Designing a minibinder for human protocadherin gamma-A1

Our target is a cadherin domain of human protocadherin gamma-A1.

The target sequence: QLEELEFKMNEITTPGTRVSLPFGQDLDVGMNSLQSYQLSSNPHFSLDVQQGADGPQHPEMVLQSPLDREEEAVHHLILTASDGGEPVRSGTLRIYIQVVDANDNPPAF

The starting binder: QRRRLPSWAALYDPDLGVTLVPGEFRRADGTRLRLYIPIAPAGARRRRASYFFAFADDNGDVEFVDYREAYRRARQ

Here is the predicted structure of the unmutated complex.
Amino acid sequence: QLEELEFKMNEITTPGTRVSLPFGQDLDVGMNSLQSYQLSSNPHFSLDVQQGADGPQHPEMVLQSPLDREEEAVHHLILTASDGGEPVRSGTLRIYIQVVDANDNPPAF
Amino acid sequence: QRRRLPSWAALYDPDLGVTLVPGEFRRADGTRLRLYIPIAPAGARRRRASYFFAFADDNGDVEFVDYREAYRRARQ
């Protein structure tokens, strides 16, 4: 269903900030199977998959190092969700993050 | 006391402790959805579920779950 996501992040966003990502169901992957998630390798974001007690996992990106618009103004990432079926079904989401400065954005949080 | 919620502006939700940032999603068929993406600052409580949402616009795109409540409060 969903193929691409685009949004903006202020370059003063602090490390430790978390961004909620869609579940595998929203990536057209069955919810009755174990989902695994993978985020493409990059130096700024890590993937943290929150495990509900007996509910579905939900992925979050965590900012690991500060954003720098002069270094990289648009980050291109790929989130992959896979079930544990035979055959395995998977879905991908391309993520585009525009890094913007404070003057072009809503107030920082 | 008059309040406007521009469709492109971020919205802070004090009940969830997150900022809702507008995002654009594209489906495989090329249609676009506008959603608010929850962004939680470092140290925020994470017990509350955070979900992606679609907004209904004048073109009939669907608006969903949870941040309809935040959206509804912002529009009052």

Plausible as they may look, all the structures and binding effects here are computed predictions, not measurements.

We begin with E24V/R46Y, and the predicted call is that it enhances binding. Binder strand position 24 keeps its backbone hydrogen bond to the target's E6 but sheds a negative charge beside it. Loop position 46 trades a positive charge near the target's R18 for hydrogen bonds to S20 and E60. Relieving either repulsion could help, though the pose also shifts. This becomes our baseline.

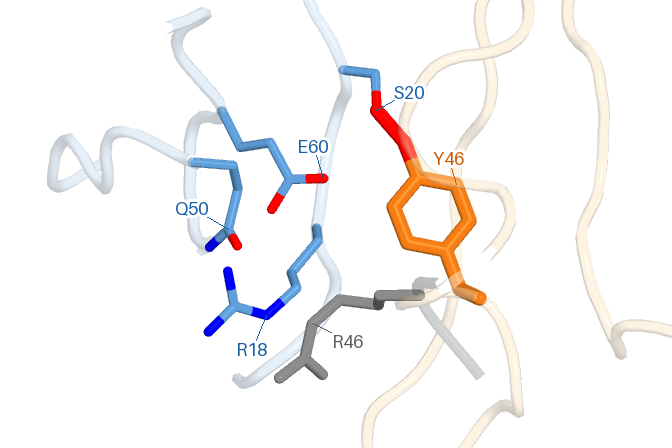
R46Y near the target's R18, S20, Q50 and E60, with the old side chain gray, the new one orange and target residues blue. The close-ups each come from a single predicted structure, whose polar contacts are dashed; only those that persist from model to model count as bonds in the text.

A28S/A40L renders the binder less potent in the prediction. Binder S28 gains a backbone hydrogen bond to the target's Q1, and L40 adds packing against its R18. But the pose moves, and binder L35 and F53 lose the target's P22 and L21, which may outweigh those gains.

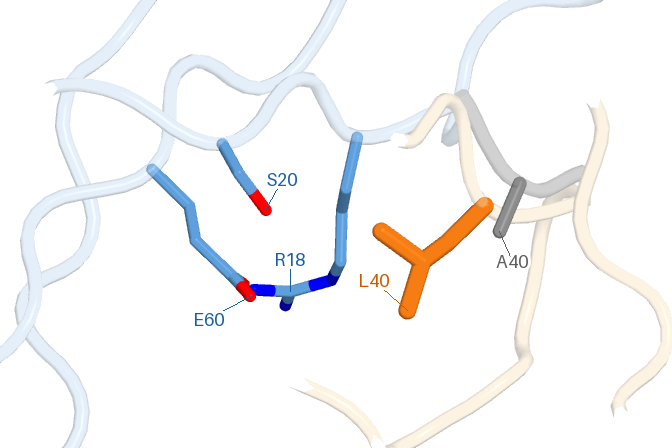
A40L beside the target's R18, S20 and E60.

I37K/P38I/R47L/R75Q, placed in the baseline, shifts predicted binding very unfavorably, leaving no reliable pose. Binder positions 47 and 75 had no stable contacts, but I37 lay against the target's L5 and F7, and P38 against S20. A charge in that hydrophobic patch is my suspect, though it isn't tested alone.

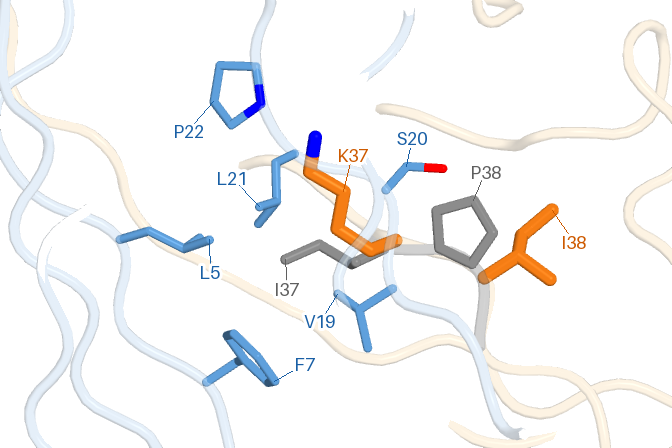
I37K/P38I with the target's L5, F7 and V19 through P22.

Next is A40M/A42G, and the predicted call is sharply reduced binding. Like leucine, methionine at binder position 40 leans on the target's R18, and again the pose shifts. G42 mostly gives up alanine's contact with the target's G16. Bulk at 40 or a floppier loop could be responsible.

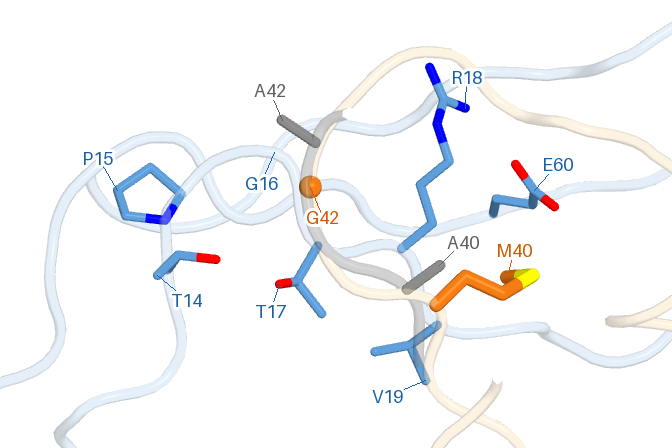
A40M/A42G alongside the target's T14 through V19 and E60.

V24Y/S50F makes the modelled binder less potent. Binder Y24 adds packing and a hydrogen bond with the target's E6, while F50, in a previously idle loop position, reaches R18, S20 and E60. Yet contacts with the target's E3, L21 and P22 are lost elsewhere, perhaps the price of accommodating these rings.

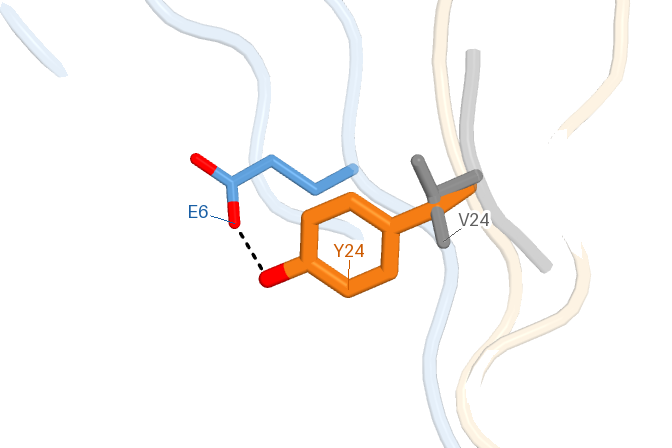
V24Y next to the target's E6.

In the baseline, A10D/D61W/Y71W/A74L shifts predicted binding favorably. Binder positions 10 and 61 make no lasting contact before or after. On the helix, W71 gives up tyrosine's contacts with the target's D26 but covers P22 and F23, and L74 rests on P22, which alanine only grazed. Burying this nonpolar patch is the likely benefit. We carry all four forward.

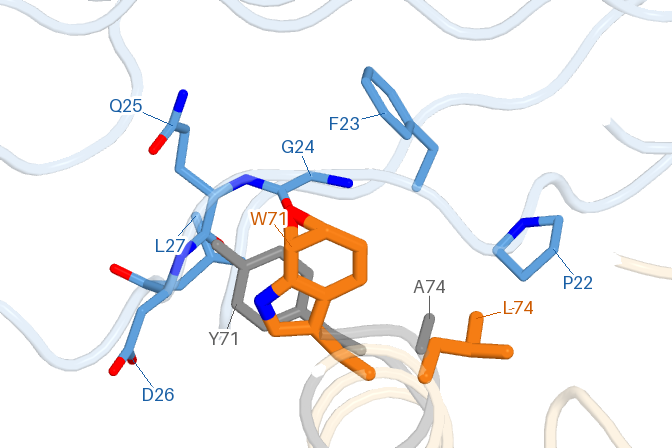
Y71W/A74L beside the target's P22 through L27.

For L35Y/P38I, the predicted call is reduced binding. Binder I38 still hydrogen-bonds to the target's S20 but lacks proline's packing there. Y35 scarcely reaches the target's P22, where leucine sat snugly, and binder I37 loses P22 too. Looser packing around that proline may be the cost.

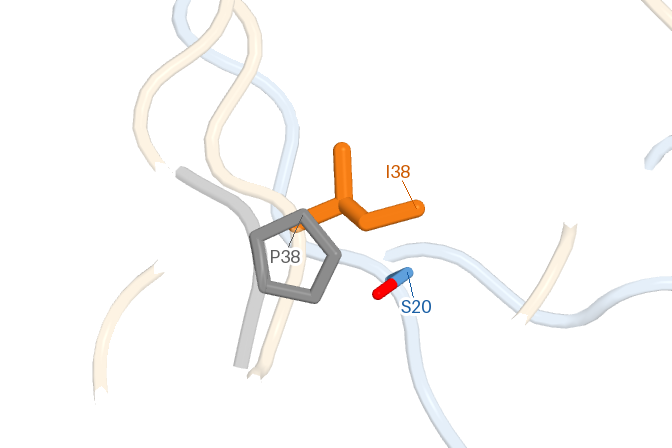
P38I at the target's S20.

D15E/G23A/Y46R/F52Q renders the binder more potent in the model. Binder positions 15 and 52 stay off the interface, and A23, like glycine, only brushes the target. Y46 was by now hardly touching the target's S20; the restored arginine forms a salt bridge with E60, despite nearby R18. Binder Y67 also gains packing on the target's P22 and F23. We can't divide the credit, but this is the new baseline, and it cautions against blaming the original R46.

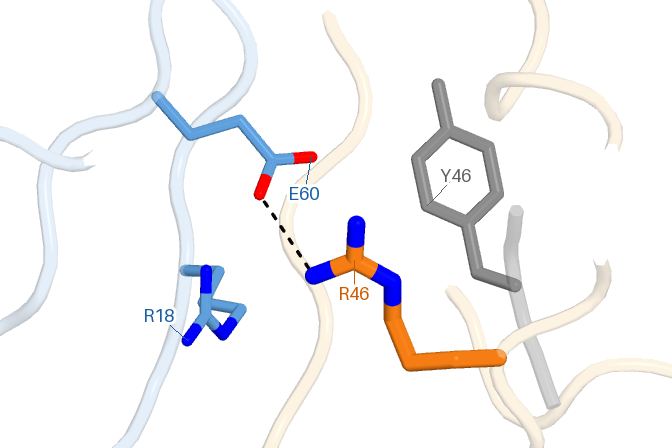
Y46R near the target's R18 and E60, with the old binder laid onto the new pose.

Put I37N/Y67N into the baseline, and predicted binding shifts very unfavorably. Binder N37 largely lets go of the target's F7 and P22. N67 keeps the target's H58 but loses tyrosine's hold on P22 and F23, including a hydrogen bond. Small polar side chains presumably leave these nonpolar surfaces poorly covered.

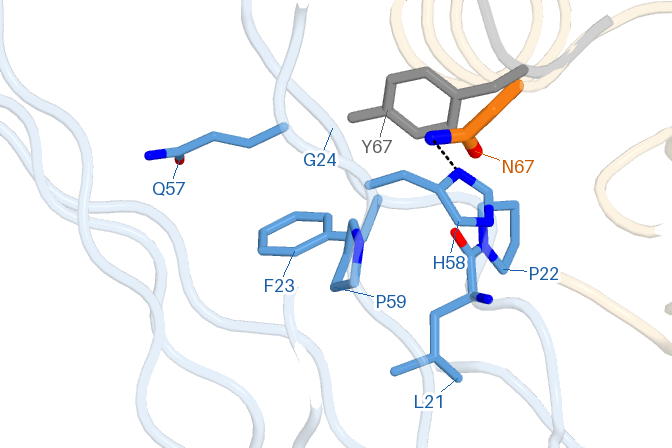
Y67N among the target's L21 through G24 and Q57 through P59.

Now V24P/L74F, where the predicted call is weaker binding. Binder P24 keeps a backbone hydrogen bond to the target's E6, although proline generally suits strands poorly. F74 extends from the target's P22 to F23 and L93, but binder I37 and W71 lose P22. The larger ring may be displacing its neighbors.

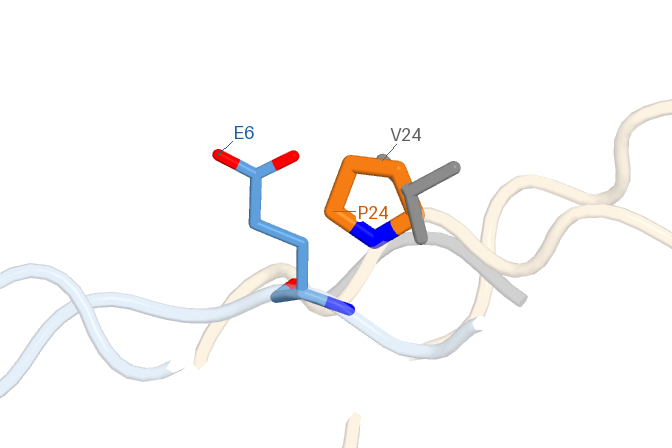
V24P opposite the target's E6.

W8V/V24Y/L35H/W71S leaves the binder far less potent, as predicted. Binder position 8 loses only a glancing contact, and Y24 keeps the backbone pairing. But H35 leaves the target's P22, and S71 swaps tryptophan's broad contact with P22 through G24 for a hydrogen bond to D26. The pose shifts, and uncovering that patch probably contributes.

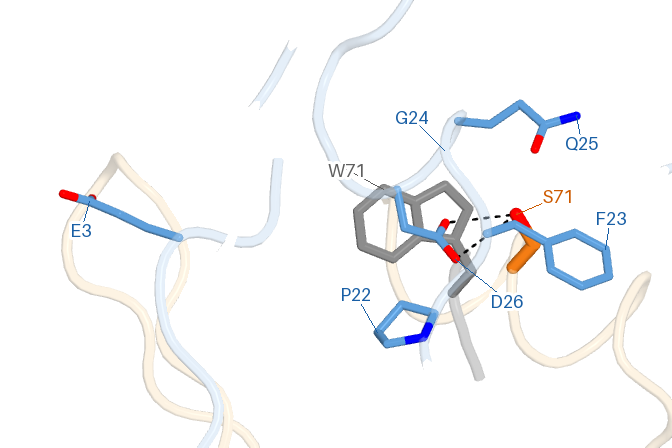
W71S with the target's E3 and P22 through D26.

G17D/I39V, added to the baseline, moves predicted binding favorably. Binder position 17 has no persistent contact either way. The shorter V39 stays on the target's V19 and gives up F7, which binder V21 now covers. That may be a better fit, though the contacts don't clearly explain the gain. Both mutations are kept.

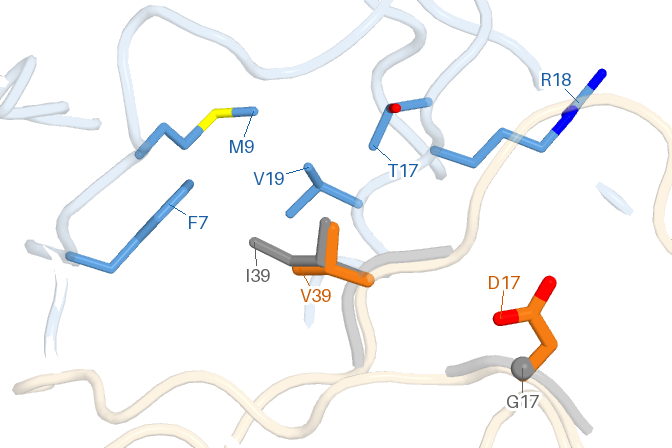
I39V/G17D with the target's F7, M9 and T17 through V19.

We turn to A9T/A40E/Y51T/F53Q, and the predicted call is greatly reduced binding. Binder position 9 remains away from the target, while E40 brings a negative charge near the target's E60. T51 loses most of tyrosine's contact with the target's H58 and E60, and Q53 most of phenylalanine's with S20 through P22. Both repulsion and lost aromatic packing are plausible causes.

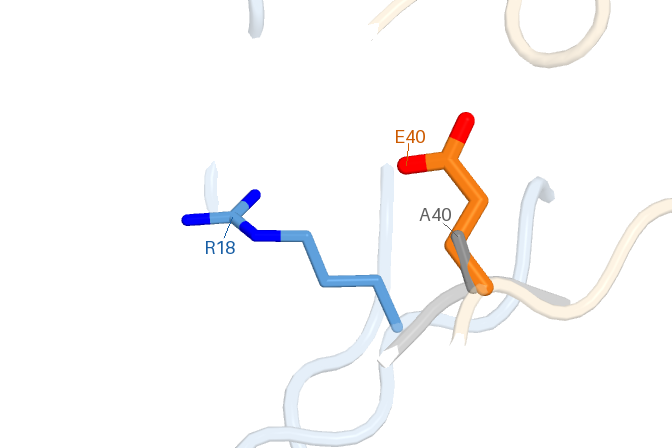
A40E beside the target's R18.

V39A/R46M gives a binder predicted to be less potent. Binder A39 still meets the target's V19, but with less side chain to bury. M46 escapes the like charge of the target's R18, yet loses arginine's packing there and finds no replacement. Either loss might matter.

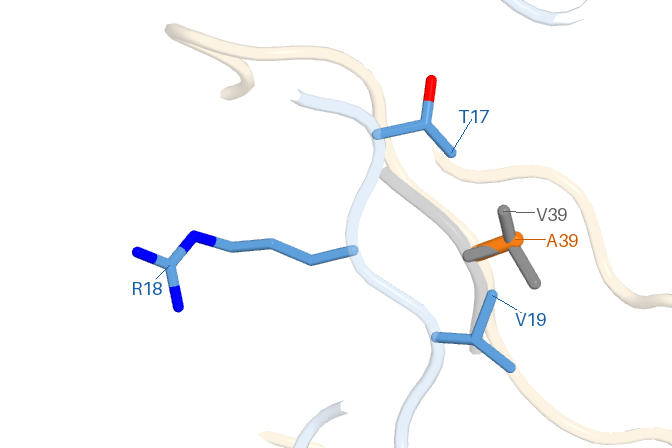
V39A against the target's T17, R18 and V19.

Placed in the baseline, R27E/I37M/R48Q/L74F shifts modelled binding very unfavorably. Binder E27 gains hydrogen bonds to the target's Q1 and L2, and Q48 loses only a faint contact. M37 keeps the target's F7 and adds L5 and V19, but leaves P22, as does F74. The pose shifts, and the new contacts apparently don't compensate for releasing P22.

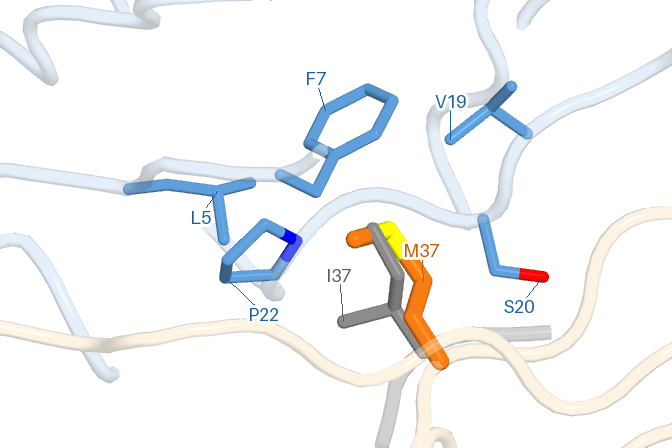
I37M among the target's L5, F7, V19, S20 and P22.

With P22Y/P38I/V39T/Y67Q, the predicted call is much weaker binding, with no dependable pose to inspect. The binder's own P22 was peripheral, but its P38 and V39 sat on the target's S20 and V19. Its Y67 spanned the target's P22, F23, P56, H58 and P59 and hydrogen-bonded to Y37. Losing that ring is a likely contributor, though we can't separate the mutations.

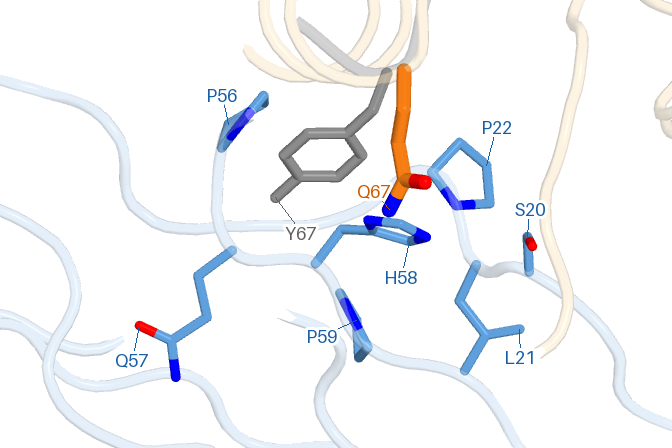
Y67Q near the target's S20 through P22 and P56 through P59, with the variant laid onto the earlier design's pose.

The best design overall is therefore the baseline reached with G17D/I39V. It has a confidently modelled interface and is predicted to bind far better than the start.

Its sequence: QRRRLPSWADLYDPELDVTLVPAVFRRADGTRLRLYIPVAPAGARRRRASYQFAFADDNGWVEFVDYREAWRRLRQ

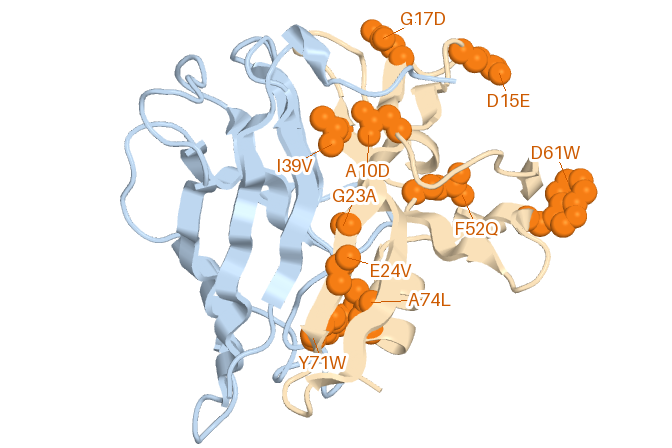
The whole final complex, with the target pale blue, the binder pale orange and side chains that differ from the start as orange spheres.

So what does this target want? The predictions favor backbone pairing on two fronts: binder V24 and R26 with the target's E6 and E4, and binder P38 and A40 with its S20 and R18. Binder R26 adds a salt bridge to E4. Between these strands, they favor hydrophobic side chains: binder V21 and I37 on the target's F7, F25 on its L5 and L93, and V39 on its V19.

They also favor covering the target's P22 and its surroundings, using aliphatic binder residues at 35, 37 and 74 and aromatics at 53, 67 and 71, with binder Y51 against the target's H58 and E60.

Since mutations always came in groups, the warnings are tentative. The predictions disfavor polar replacements in that hydrophobic cover, anything larger than alanine at binder position 40, isoleucine for proline at 38, and phenylalanine at 74. At binder position 24, they lean toward valine over glutamate, tyrosine or proline. Above all, avoid buying new contacts at the edges by loosening the packing around the target's P22.